# Binding the sulfur carrier subunit of molybdopterin synthase

A valine near the target's C terminus sits among three heavy-chain side chains of the starting antibody, one of which hydrogen-bonds to its backbone. The target is the molybdopterin synthase sulfur carrier subunit from Pseudomonadota, and the binder is an Fv made of VH and VL chains. All structures and binding effects here are computed rather than measured.

Target sequence: MNITVRYFASIREAMGTSSESLTTMATTVGALREELMARSEAAANALAHGKAVRMALNQEMCQGDAALKAGDEVAFFPPVTGG

Starting design: VH: QVQLQESGPGLVKPSQTLSLTCSFSGFKGSPGLDVIGWIRQPSGKGLEWLAHILLDDEKTYNPSLKSRLTISKDTSKNQVSLKITSVTAADTAVYFCAHMDAETRIFDYWGQGTLVTVSS VL: DIQMTQSTSSLSASVGDRVTITCRASQSIFDELNWYQQKPGKAVKLLIYYADELESGVPSRFSGSGSGTDYTLTISSLQQEDFATYFCQQDRSLPFTFGQGTKLEIK

Predicted starting complex, target first:
Amino acid sequence: MNITVRYFASIREAMGTSSESLTTMATTVGALREELMARSEAAANALAHGKAVRMALNQEMCQGDAALKAGDEVAFFPPVTGG
Amino acid sequence: QVQLQESGPGLVKPSQTLSLTCSFSGFKGSPGLDVIGWIRQPSGKGLEWLAHILLDDEKTYNPSLKSRLTISKDTSKNQVSLKITSVTAADTAVYFCAHMDAETRIFDYWGQGTLVTVSS
Amino acid sequence: DIQMTQSTSSLSASVGDRVTITCRASQSIFDELNWYQQKPGKAVKLLIYYADELESGVPSRFSGSGSGTDYTLTISSLQQEDFATYFCQQDRSLPFTFGQGTKLEIK
């Protein structure tokens, strides 16, 4: 399926782009995150499960089990609440 | 269309608590992504970020002021409030509320501001 | 805390001039820099985000540039309605911090 991914703040910096279109076999946002982590060391570090990474699906906050459909937009961003 | 309007006391005496209210409307309706922040501007000076609150109730404070600040929301009234305790003349400023998108961290819509003077 | 410095507090120019306003961060902010316009009696307006991205509805005569610690707002042909104070702001880290502003006065 074809989807759009957007990256914000420090994740945008680590990924080297603010957005990309991609074809994926992932059926959930969590599976997509794993696919992206496997692409490079920078992506693995930025999206690591030990990091406070927030996810949104079509501009709504979601968890990794959220289902993907063709044409969806997924966002990865750090929390605005910081220490 | 997004709208924000600040409401405040105008004049507050030293050592009292300053209470401010932000009334808002027209947000996109993504409650985990909508943030209201408070920023102040002393006369002829720069802007200082004070605090912000996600409309799902996560709160963040400027560490330099954290002990005196309380931010809260009343979603039934579409209002966010800020309290500043133990005010001094240094707290005299125009106070703004502004909307921020949690993804972008950008203050994209601001109120007109309300002046608060701390004077005996 | 990241300090934001606008070295010019006031600038005079004529309608039609190219105007440049500068902003310096005390450390690298990786293009996480926004520009705002403040007019007397009006709400603050976002102009530029991520250093060089133009906000929807903002005239194309406004542009942003820079990287690292040094950033610039440019107005390519100044208009009468551009009389205002301009602020930069970093959203790289908390606390979010602003420059002290540059007041643009039109002759």

Numbering is sequential along each chain. The valine is target V80, contacted by VH H52, L54 and M100. Elsewhere, CDR-H3 lies against target F8 and F77, while salt bridges join VH E58 to target R54 and VL R92 to target E13. Each variant is built on the current lead and compared with it.

## 1. VH E103M/VL E32Q

VH E103 in CDR-H3 rests on target F8 and F77, while VL E32 in CDR-L1 grazes target A9 and S10. With both replaced, predicted binding is greatly improved, and this variant becomes the current lead.

VH M103 keeps both aromatic contacts, and VL Q32 settles against target A9. VH R105 gains a hydrogen bond to the backbone of target G82, and VL L94 meets target T81. Methionine plausibly suits aromatic rings better than a carboxylate, which is costly to remove from water, but either mutation could account for the gain.

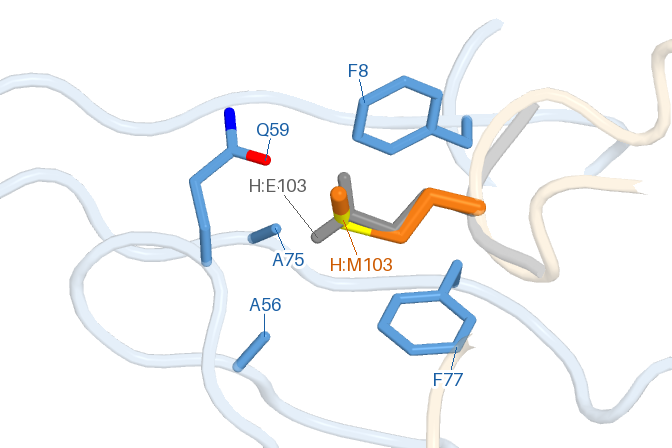
VH E103M near target F8 and F77, with the old side chain gray, the new one orange and target residues blue. Each close-up shows one of several predicted models, with close polar atoms joined by dashes; only those that persist from model to model count as bonds in the text.

## 2. VH G32R/VL F30Y

VH G32 in CDR-H1 only brushes target M61, and VL F30 in CDR-L1 lies against target E13. The variant is predicted to bind worse and is set aside.

VH R32 now leans on target M61, VL Y30 keeps the E13 contact, and VL Y50 engages target R12. Added contact does not guarantee a gain: the arginine's charge or the loss of glycine's flexibility may cost more.

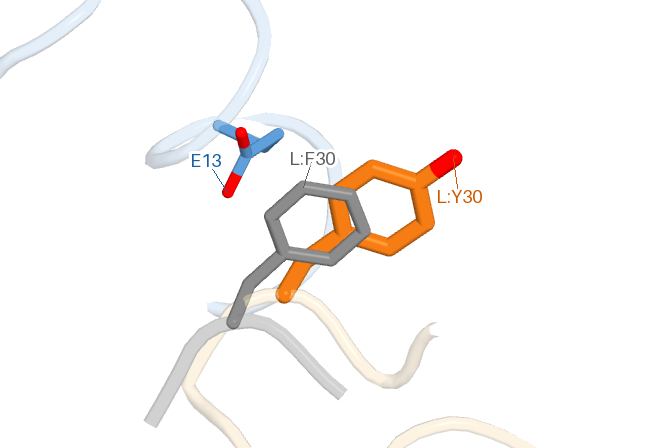
VL F30Y beside target E13.

## 3. VH A102M/VL F30N

VH A102 in CDR-H3 lightly touches target F77 and V80, and VL F30 contacts target E13. Computed binding goes down, so the current lead stands.

VH M102 reaches target M61, F77 and V80, and VL N30 stays against E13, but VH R105 loses its bond to target G82. The larger side chain may disturb CDR-H3, or the loss of the VL ring may be responsible.

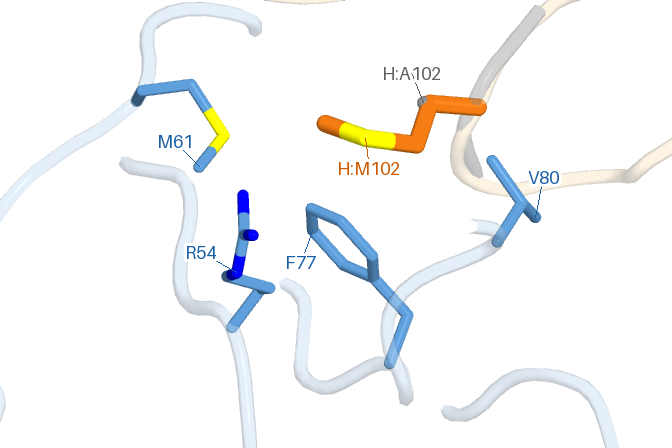
VH A102M among target R54, M61, F77 and V80.

## 4. VH L33N

VH L33 in CDR-H1 nestles among target Q59, M61 and F77. With asparagine there, the modelled interaction gets much weaker, and leucine is kept.

VH N33 hydrogen-bonds to the backbone of target Q59 but gives up the leucine's packing, and the bond from VH R105 to target G82 also goes. This single mutation suggests that the site needs nonpolar bulk, for which a hydrogen bond is a poor substitute.

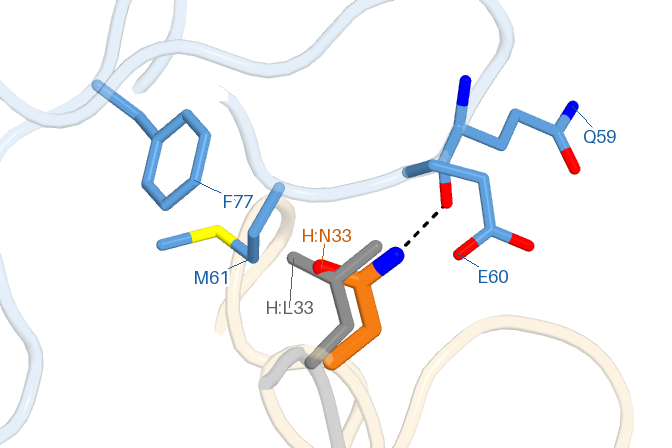
VH L33N with target Q59, E60, M61 and F77.

## 5. VH M103E/VL Q32R

VH M103, on target F8 and F77, returns to glutamate, while VL Q32, on target A9, becomes arginine. The predicted effect is strongly negative, and neither mutation is kept.

The complex cannot be placed reliably, so its contacts are unknown. Both mutations put charge where the current lead is neutral, a plausible cause that cannot be assigned to one position.

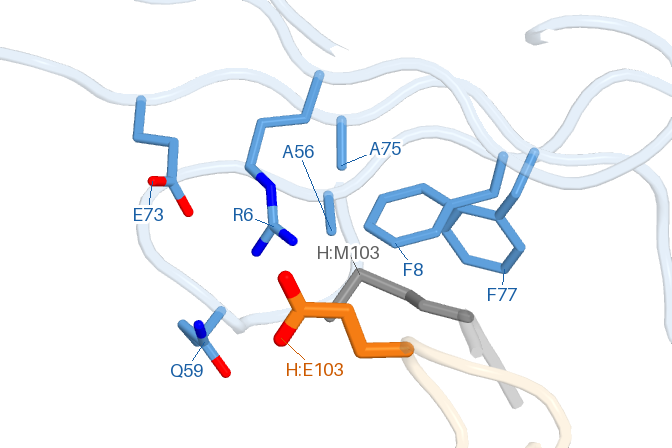
VH M103E laid onto the earlier design's pose, near target F8, A75 and F77.

## 6. VH G32P/A102D

Two small residues change: VH G32, at the edge of target M61, and VH A102, just within reach of target F77 and V80. Predicted binding is sharply reduced, leaving the current lead in place.

No dependable binding arrangement emerges. On general grounds, proline could restrict CDR-H1, and aspartate would bring charge close to nonpolar side chains.

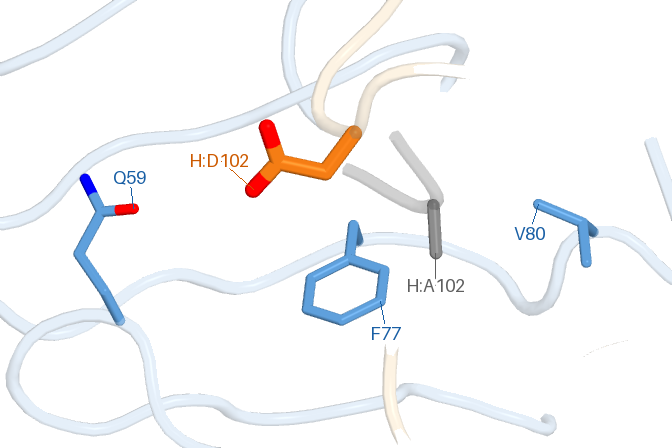
VH A102D laid onto the earlier design's pose, with target Q59, F77 and V80.

## 7. VH L33F/VL F30D

VH L33 contacts target Q59, M61 and F77, and VL F30 contacts target E13. This pair is predicted to bind worse and is dropped.

VH F33 lies against target A56, Q59, E60 and M61 but no longer F77. VL D30 places a negative charge beside target E13. Repulsion is a likely contributor, and the phenyl ring may also fit less well than leucine.

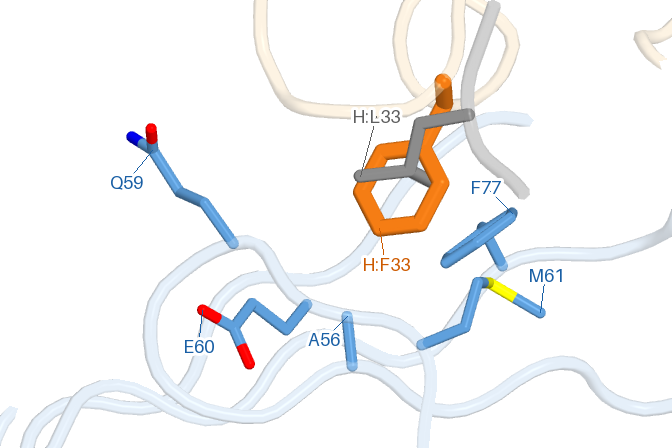
VH L33F with target A56, Q59, E60, M61 and F77.

## 8. VH L33G/A102E

The VH L33 side chain is removed from target Q59, M61 and F77, and VH A102, skimming target F77 and V80, becomes glutamate. Computed binding goes down steeply, and the variant is discarded.

VH G33 makes no lasting contact. VH E102 lies against target F77 and V80 and forms a salt bridge with target R54. Given variant 4, the missing leucine probably outweighs anything that bridge offers.

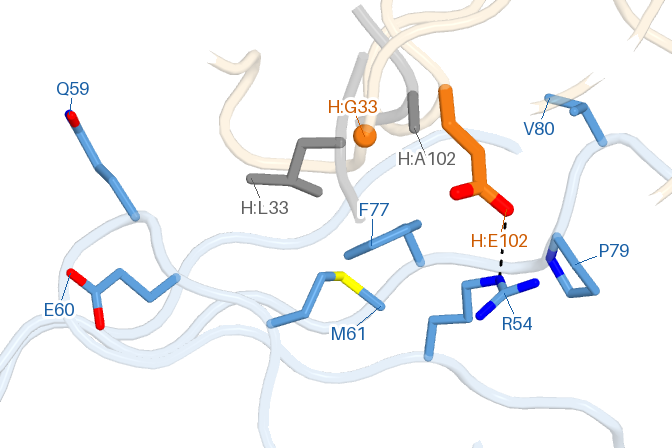
VH L33G/A102E near target R54, Q59, M61, F77 and V80.

## 9. VH G32P

VH G32, with its marginal contact to target M61, now becomes proline alone. The modelled interaction gets weaker, so glycine stays.

Proline touches M61 just as lightly, so the contacts do not explain the loss; restricted backbone geometry might. The larger drop in variant 6 suggests that VH A102D added harm there.

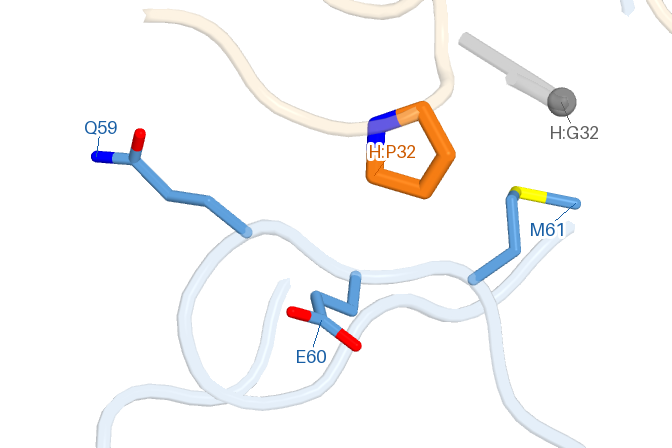
VH G32P near target Q59, E60 and M61, with the old binder laid onto the new pose.

## 10. VH A102R/VL Y50K

VH A102 grazes target F77 and V80, while VL Y50 in CDR-L2 grazes target F8, A9 and R12. The variant is predicted to bind far worse and is not carried forward.

Its position on the target is too uncertain to read. The new positive charges might be repelled by target R54 and R12, and arginine might crowd the alanine's space.

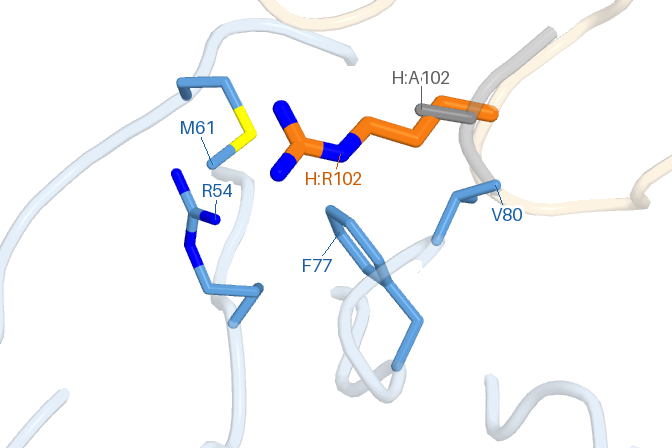
VH A102R with target R54, M61, F77 and V80.

## 11. VH D34N/VL F30H

VH D34 in CDR-H1 has no stable target contact, and VL F30 rests on target E13. Predicted binding is improved, making this the current lead.

VL H30 stays against E13, and VH N34 still makes no steady contact. VH S30 gains a hydrogen bond to the backbone of target M61, VH L33 reaches target A56, and VL Y50 engages target R12. Histidine offers a polar ring that may suit glutamate, while asparagine may help by adjusting CDR-H1. Their contributions cannot be separated.

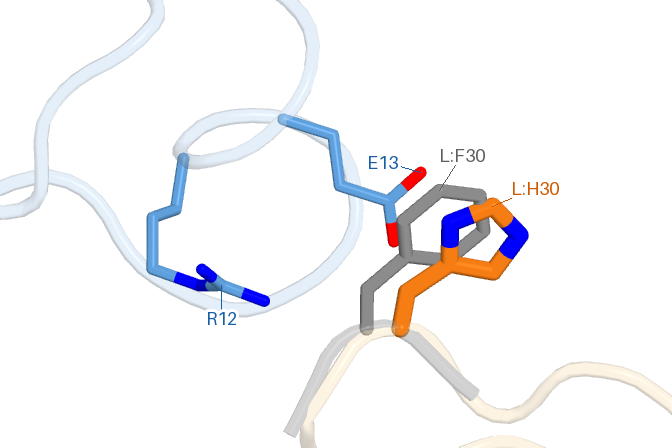
VL F30H beside target R12 and E13.

## 12. VH H52M

VH H52 in CDR-H2 presses on target V80 and hydrogen-bonds to its backbone. Predicted binding is essentially unchanged, and histidine remains.

Methionine keeps the V80 contact without the hydrogen bond, and VH R105 also comes against V80. Nonpolar contact can apparently make up for this bond.

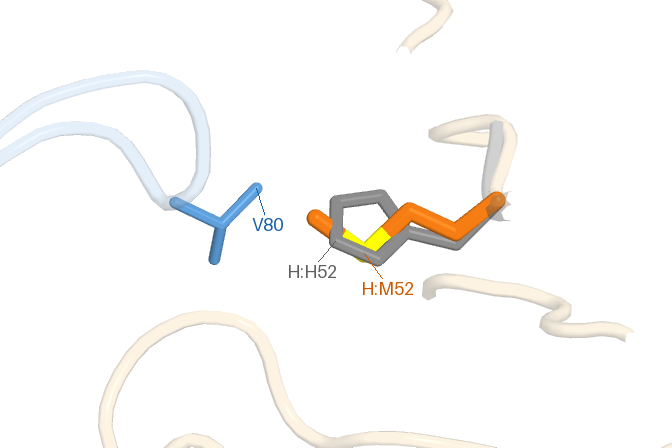
VH H52M beside target V80.

## 13. VH K28S

VH K28 lies in CDR-H1 without a persistent target contact. Computed binding stays about level, and the current lead is retained.

Serine does not engage the target either, consistent with a position outside the interface. VH L33 loses its contact with target A56 at no evident cost.

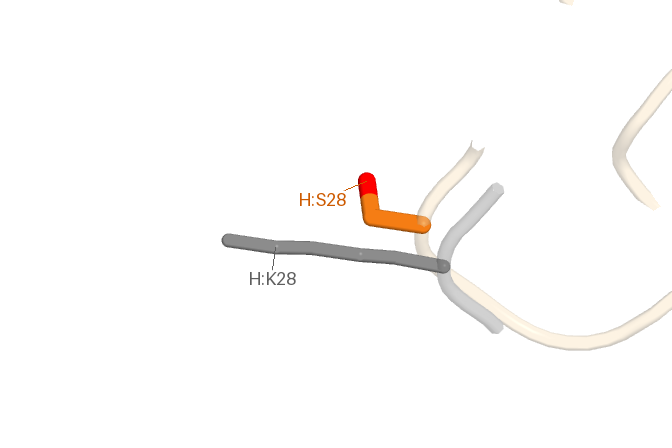
VH K28S, with no target residue close enough to draw.

## 14. VH T60A

VH T60 in CDR-H2 makes only glancing contact with target V80 and T81. The predicted effect is positive, and the variant becomes the current lead.

Alanine touches the same residues just as faintly, so the contacts leave the gain unexplained. A smaller side chain might ease the fit of the target's tail.

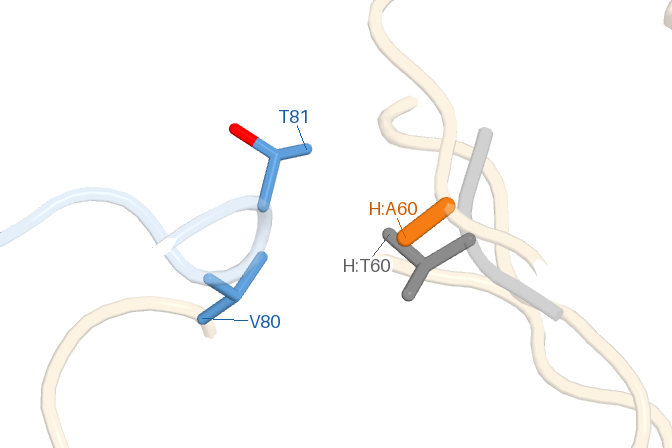
VH T60A near target V80 and T81.

## 15. VL Q32I

VL Q32 sits against target A9. On changing it to isoleucine, the modelled interaction gets much weaker, so glutamine is kept.

VL I32 still contacts A9, now joined by VH R105, so lost contact is no explanation. Glutamine may suit this spot by being polar, uncharged and unbranched near the backbone. That reading also fits the poorer predictions for designs with glutamate or arginine here.

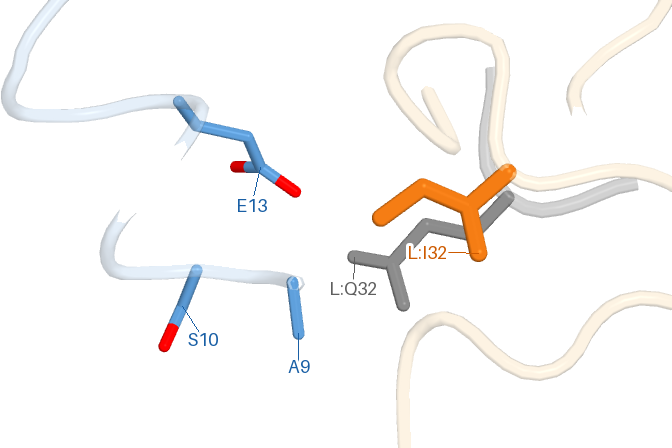
VL Q32I with target A9, S10 and E13.

## 16. VH L33G/VL Y50F

VH L33 lies among target Q59, M61 and F77, and VL Y50 rests on target R12. Predicted binding is greatly reduced, and both mutations are dropped.

VH G33 merely brushes target M61, while VL F50 contacts target F8 instead of R12. Losing leucine is again the likely main cause, though the tyrosine's hydroxyl may matter too.

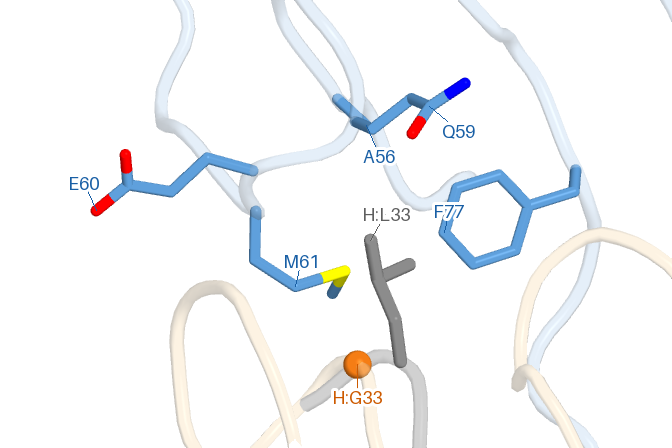
VH L33G with target A56, Q59, E60, M61 and F77.

## The resulting design

The best design overall is variant 14, carrying VH D34N/T60A/E103M and VL F30H/E32Q. It is predicted to bind far better than the start, with a confidently modelled interface.

Its sequences: VH: QVQLQESGPGLVKPSQTLSLTCSFSGFKGSPGLNVIGWIRQPSGKGLEWLAHILLDDEKAYNPSLKSRLTISKDTSKNQVSLKITSVTAADTAVYFCAHMDAMTRIFDYWGQGTLVTVSS VL: DIQMTQSTSSLSASVGDRVTITCRASQSIHDQLNWYQQKPGKAVKLLIYYADELESGVPSRFSGSGSGTDYTLTISSLQQEDFATYFCQQDRSLPFTFGQGTKLEIK

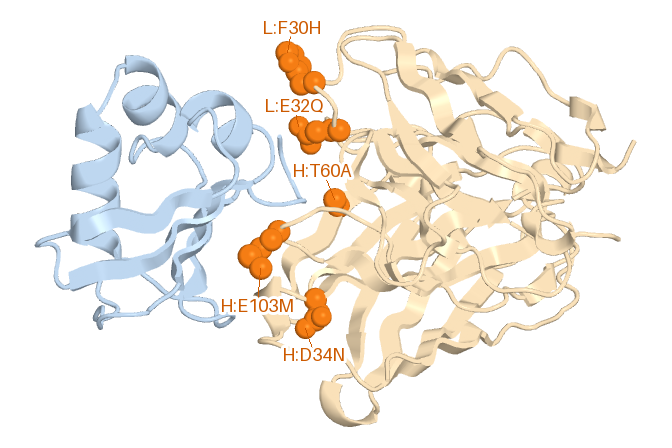
The whole final complex, with the target pale blue, the binder pale orange and side chains that differ from the start as orange spheres.

## What this target wants from a binder

The predictions favor a nonpolar core: leucine at VH 33 against target Q59, M61 and F77, and methionine at VH 103 against F8 and F77. The case for leucine is firmer, because a single mutation isolates it. VH H52, L54, M100 and R105 surround target V80, and methionine serves about as well as histidine at VH 52.

Around that core, they favor polar partners. Glutamine suits VL 32 beside target A9, and in the final model VL H30 hydrogen-bonds to target E13. The salt bridges from VL R92 to E13 and from VH E58 to target R54 are retained, though no mutation tests them. Small residues are preferred at the margins: glycine at VH 32 and alanine at VH 60 and 102, with the last tested only in pairs.

The predictions most clearly disfavor removing the nonpolar side chain at VH 33, proline at VH 32 and isoleucine at VL 32. Paired mutations also caution against charge at VH 102, VH 103 or VL 32, and against an acidic side chain facing target E13.